Scientist: The target is the UPF0179 protein AYL31_009120, from unclassified Candidatus Bathyarchaeota: MGGENLGRERRHIITLIGPGQAKLGMRFLHKGGTPKCEDCQYRRVCIENLEPGRIYKIVGVREKTLFCDAYGMEMVVVEVSESEVEAAIPSGSAIEGAIISFKTPECMEDDCENYRLCFPEGLKNGDRSQILEVDGSLRCRLGIPLRRVRLLRVRS

The starting nanobody, numbered sequentially along its chain: EVQLVESGGGLVQAGGSLRLSCAASGFISDIFEETWYRQAPGKEREWVAAIILEKNTHYADSVKGRFTISRDNSKNTVYLQMNSLKPEDTAVYYCNVQVILRDGGYEVYWGQGTQVTVSS

Colleague: All structures and outcomes here are predictions and may not reflect real binding.

Scientist: Does the nanobody's D30N/G104H mutant improve binding?

Colleague: Yes, predicted binding improves, making this the working design. In CDR3, His104 rests against the target's Ile13 and Asn49, which glycine only grazes. That added surface may outweigh CDR1's lost salt bridge to target Arg44, though neither replacement is tested alone.

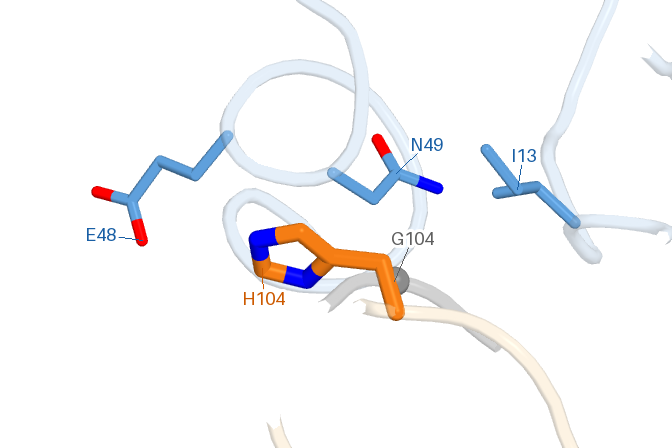
G104H beside target Ile13 and Asn49, with the old side chain gray, the new one orange and target residues blue. Each close-up shows one of several predicted models, with close polar atoms joined by dashes; some don't hold up in repeat predictions, and the text doesn't count them.

Scientist: Suppose N30E/Y106H is present. Is the binder poorer?

Colleague: Yes, poorer in the model. Glu30 restores the salt bridge to target Arg44. In CDR3, however, His106 loses tyrosine's packing and hydrogen bond with target Glu79, which a new hydrogen bond to target His12's backbone may not repay.

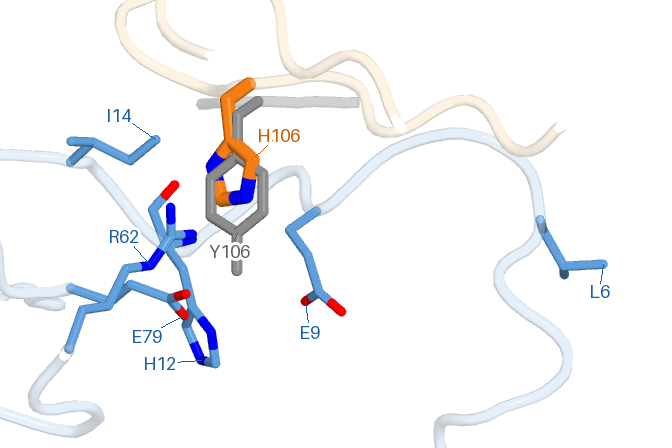
Y106H with target His12, Ile14 and Glu79.

Scientist: Does A50F/Y106W gain or lose affinity?

Colleague: It loses much of its predicted affinity, and has no reliable docked position. CDR2's Ala50 starts against target Lys64, and Tyr106 against target His12, Ile14 and Glu79. Either larger ring could crowd its site.

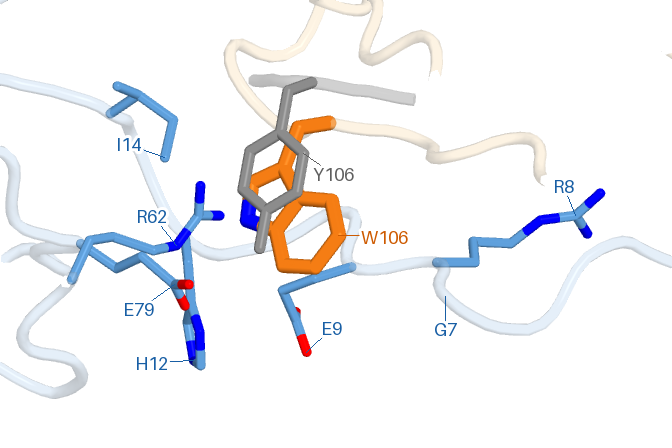
Y106W with target His12, Ile14 and Glu79.

Scientist: Does L53K/G105F reduce affinity?

Colleague: Yes, predicted affinity falls sharply, and the placement is uncertain. Lysine puts a charge where CDR2's Leu53 lies against target Tyr42, while phenylalanine adds bulk where CDR3's Gly105 brushes target His12. Either could be responsible.

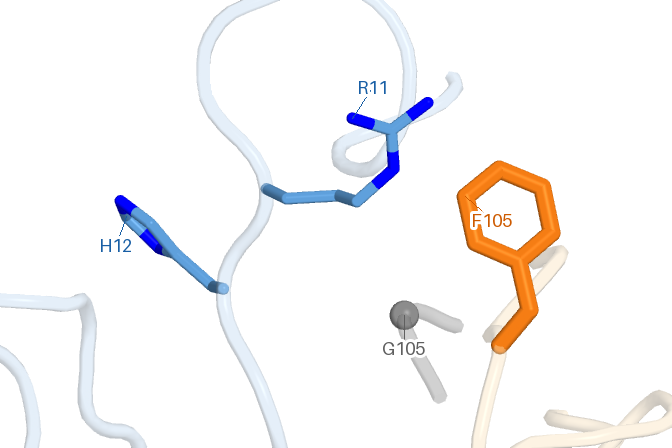
G105F near target Arg11 and His12, overlaid on the earlier design's pose.

Scientist: Is binding improved with Q98N/Y106R?

Colleague: No, computed binding declines greatly. CDR3's Asn98 keeps glutamine's hydrogen bond to target Arg62. Arg106 forms a salt bridge with target Glu79, but leaves target His12 and brings positive charge near Arg62, so repulsion may contribute.

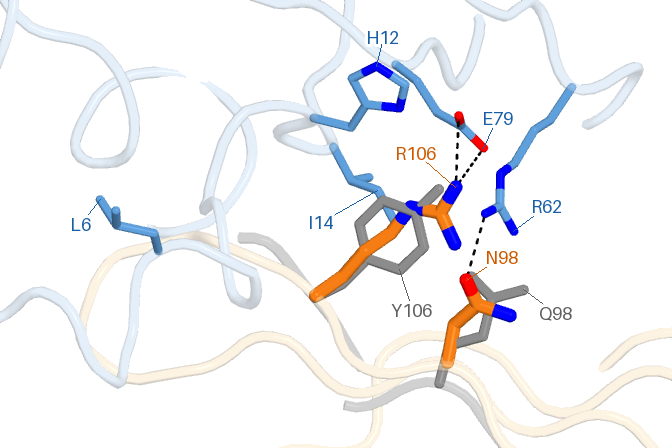
Y106R and Q98N with target Ile14, Arg62 and Glu79.

Scientist: Would H104A/Y106L make a poorer binder?

Colleague: No, it is predicted to be about as good, and the working design stays. Ala104 still touches target Ile13 and Asn49. Leu106 keeps only Ile14 among tyrosine's target partners, suggesting that hydrophobic contact there may matter more than the Glu79 hydrogen bond.

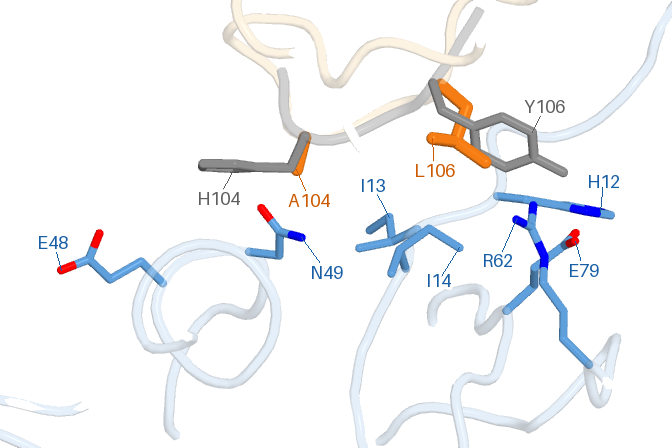
Y106L and H104A with target Ile13, Ile14, Asn49 and Glu79.

Scientist: Is affinity gained or lost with I52L/H104Q?

Colleague: Neither; modelled affinity is about unchanged, so the pair is not kept. In CDR2, Leu52 meets target Lys64 and Leu66 just as isoleucine does. Gln104 retains target Ile13 but loses Asn49, so position 104 appears tolerant.

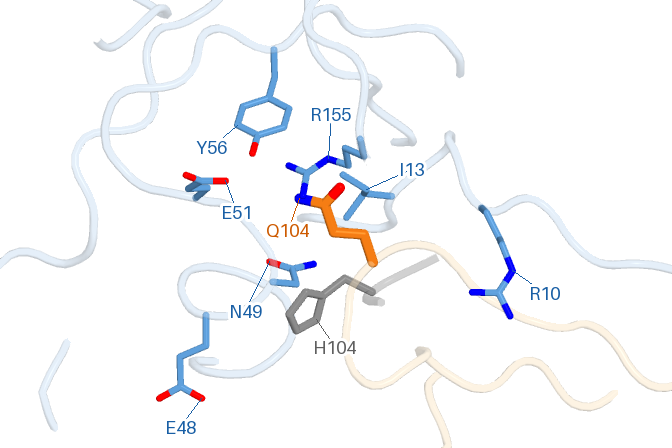
H104Q with target Ile13 and Asn49.

Scientist: Does H58F/G105D lower affinity?

Colleague: Yes, expected affinity drops steeply. CDR2's Phe58 touches target Lys64, Thr65 and Leu66, but cannot make histidine's hydrogen bond to the Thr65 backbone. Asp105 gains a salt bridge to target Arg10 and a hydrogen bond to target Arg11's backbone. The lost bond may matter, but these contacts do not readily explain so large a fall.

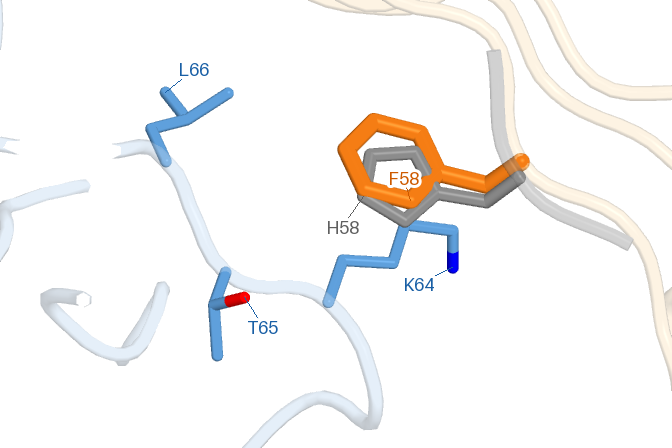
H58F with target Lys64, Thr65 and Leu66.

Scientist: Does the L53D/E107F version bind better?

Colleague: No, predicted binding is far weaker, with no dependable arrangement. CDR3's Glu107 has little target contact to lose, whereas Leu53 lies against target Tyr42. Aspartate may suit that aromatic surface poorly, although Phe107 could also interfere.

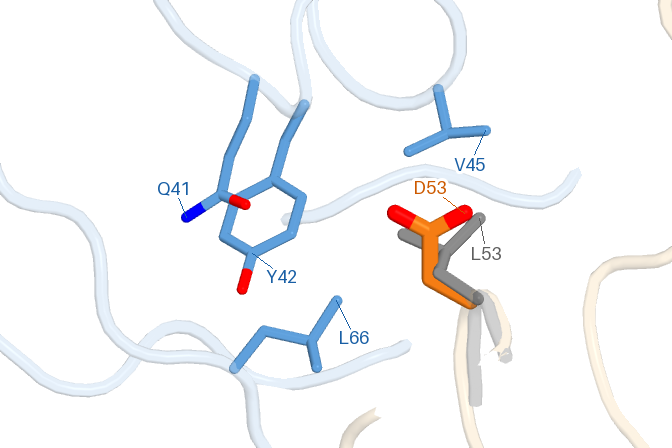
L53D near target Tyr42 and Val45, overlaid on the earlier design's pose.

Scientist: Suppose we have I52L/G105Y. Is that a poorer binder?

Colleague: No, a better one in the prediction, and it becomes the working design. Leu52 keeps the same target partners, while Tyr105 spreads across target Arg11, His12 and Ile13, a stretch glycine hardly reaches. That new surface is the likelier source of the gain, though it is not isolated.

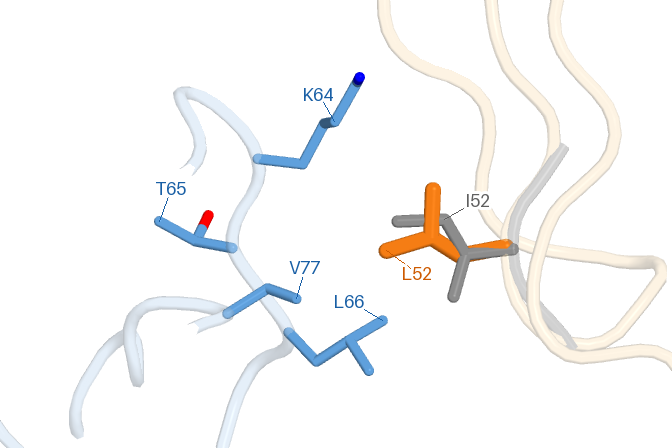
I52L with target Lys64 and Leu66.

Scientist: Does L52E/H58Q gain affinity or lose it?

Colleague: It loses heavily in the model, and the docking is unreliable. Glutamate places a charge where Leu52 contacts target Leu66 and Lys64, and glutamine removes the ring that lies on Lys64 and bonds to target Thr65. A nearby lysine does not guarantee that an acid fits.

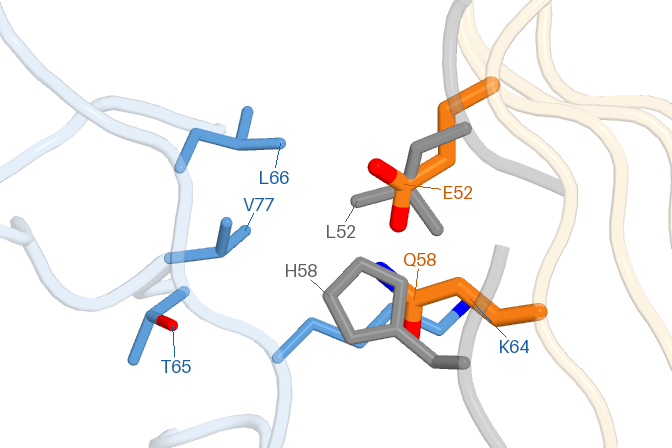
L52E and H58Q with target Lys64, Thr65 and Leu66.

Scientist: Is affinity reduced by L52K/Y105L?

Colleague: Yes, computed affinity drops sharply, without a well-defined complex. Lys52 could repel target Lys64 and suit hydrophobic Leu66 poorly. Leu105 also gives up the broad ring covering target Arg11 through Ile13.

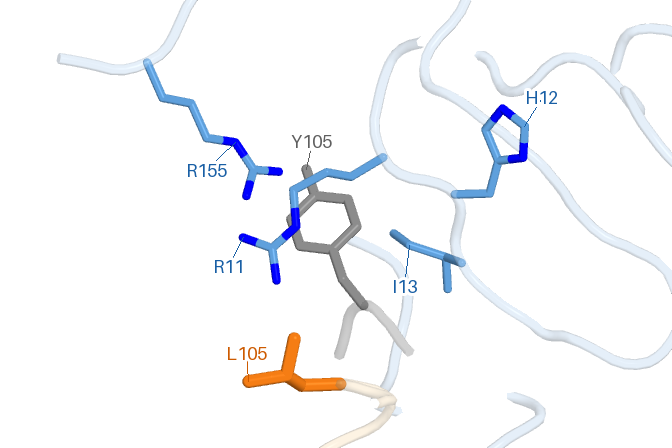
Y105L near target Arg11, His12 and Ile13, overlaid on the earlier design's pose.

Scientist: Does E107S/V108E improve binding?

Colleague: Yes, predicted binding improves, and this is now the working design. Neither old CDR3 residue contacts the target consistently. Ser107 only skims target Arg8 and Glu9, but Glu108 forms a salt bridge with target Arg10. Backbone hydrogen bonds also join Glu108 to Arg8 and the binder's Tyr106 to Arg10, suggesting that CDR3 pairs with this target strand.

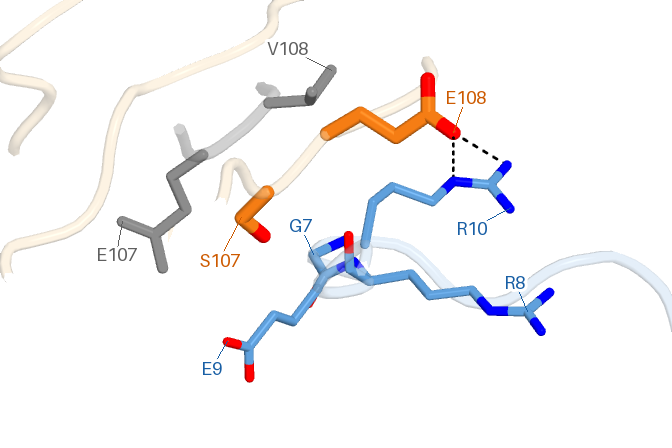
V108E and E107S with target Arg8, Glu9 and Arg10.

Scientist: Would the binder be poorer with F32R/S107E?

Colleague: Yes, far poorer by prediction, with no convincing placement. CDR1's Phe32 sits on target Ile14, Val45 and Val77, a hydrophobic patch where burying arginine is probably costly. Restoring Glu107 near target Glu9 may add repulsion.

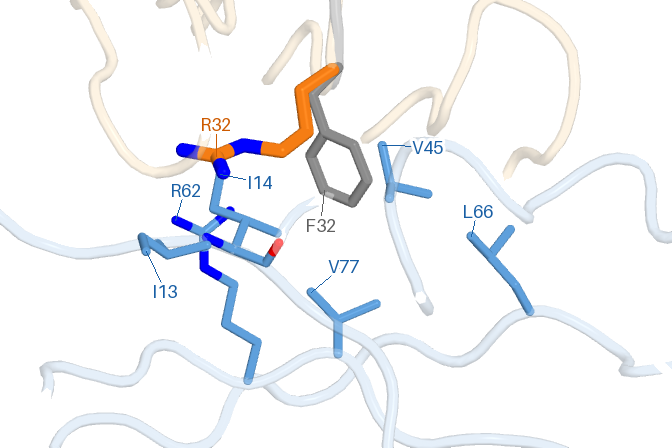
F32R near target Ile14, Val45 and Val77, overlaid on the earlier design's pose.

Scientist: Does the F32W/Y106R mutant gain or lose affinity?

Colleague: It suffers a large predicted loss. Trp32 keeps the hydrophobic patch and adds target Leu66. Arg106 pairs with target Glu79 but sits near target Arg10 and Arg62, and the binder's Gln98 loses its hydrogen bond to Arg62. Charge repulsion is again plausible, though tryptophan's bulk may contribute.

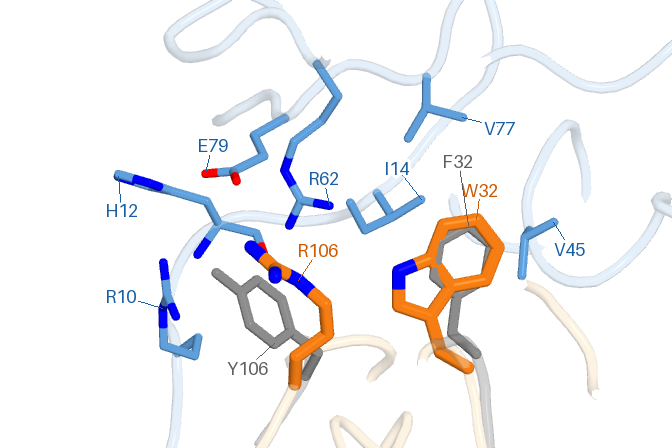
Y106R and F32W with target Arg10, Ile14, Val45, Arg62 and Glu79.

Scientist: Does F32R/L101Y reduce affinity?

Colleague: Yes, modelled affinity falls greatly, and the binding position is unresolved. Tyrosine enlarges CDR3's Leu101, which touches target Glu9. The same result with a different partner replacement points toward Arg32 disrupting the hydrophobic patch.

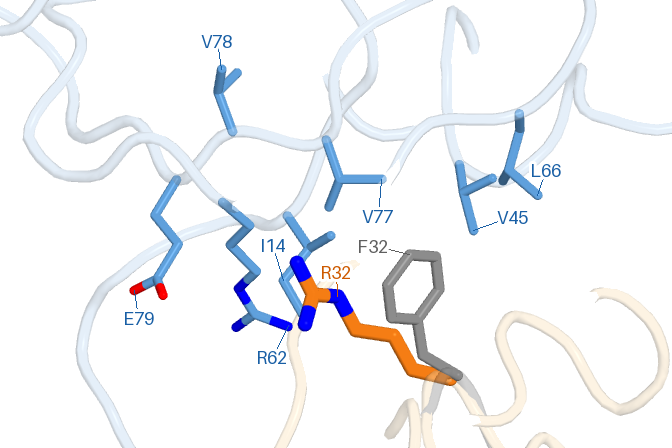
F32R near target Ile14, Val45 and Val77, superimposed on the earlier design's pose.

Scientist: Does L101P/Y105S give improved binding?

Colleague: No, predicted binding declines greatly, and the nanobody shifts. Pro101 leaves target Glu9, and Ser105 touches target Arg10 instead of Arg11 through Ile13. The binder's Tyr106 loses its hydrogen bonds to Arg10 and target Glu79. Proline's rigid backbone or the missing ring could unsettle CDR3.

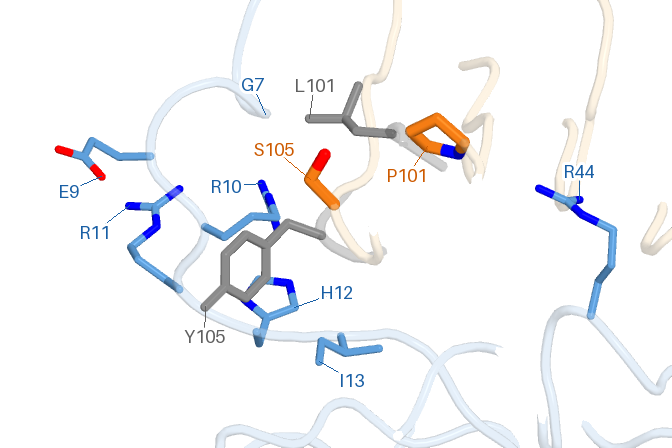
Y105S and L101P with target Glu9, Arg10, Arg11, His12 and Ile13.

Scientist: Which design comes out best overall?

Colleague: D30N/I52L/G104H/G105Y/E107S/V108E, predicted to bind far better than the start, with a confidently modelled interface: EVQLVESGGGLVQAGGSLRLSCAASGFISNIFEETWYRQAPGKEREWVAAILLEKNTHYADSVKGRFTISRDNSKNTVYLQMNSLKPEDTAVYYCNVQVILRDHYYSEYWGQGTQVTVSS

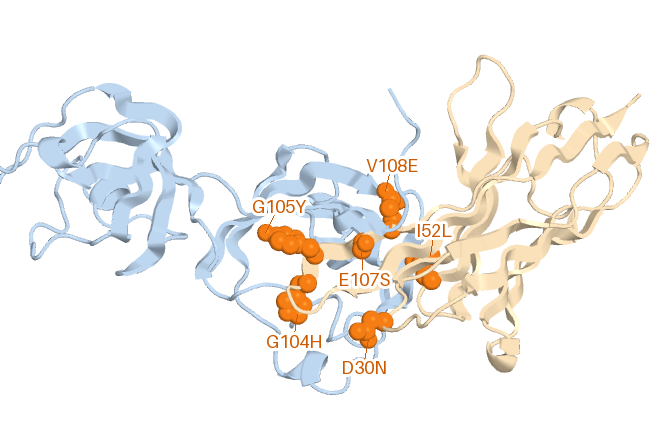
The whole final complex, target pale blue and binder pale orange, with side chains differing from the start as orange spheres.

Scientist: What does this target want from a binder?

Colleague: The predictions favor hydrophobic contacts edged by polar ones, though paired replacements leave individual contributions uncertain. On the binder, that means Phe32 on target Ile14, Val45 and Val77, leucine or isoleucine at 52 against target Lys64 and Leu66, and Leu53 on target Tyr42. The binder's Glu33, His58 and Gln98 supply polar partners for the target's Arg62 to Thr65 stretch.

In CDR3, they favor Tyr105 across target Arg11 through Ile13, tyrosine or perhaps leucine at 106 on target Ile14, and Ser107 with Glu108, whose acid meets target Arg10. Position 104 accepts several side chains, and position 30's salt bridge seems dispensable. They argue against charges at 32, 52 and 53, arginine at 106, and possibly extra bulk at 50 or proline at 101.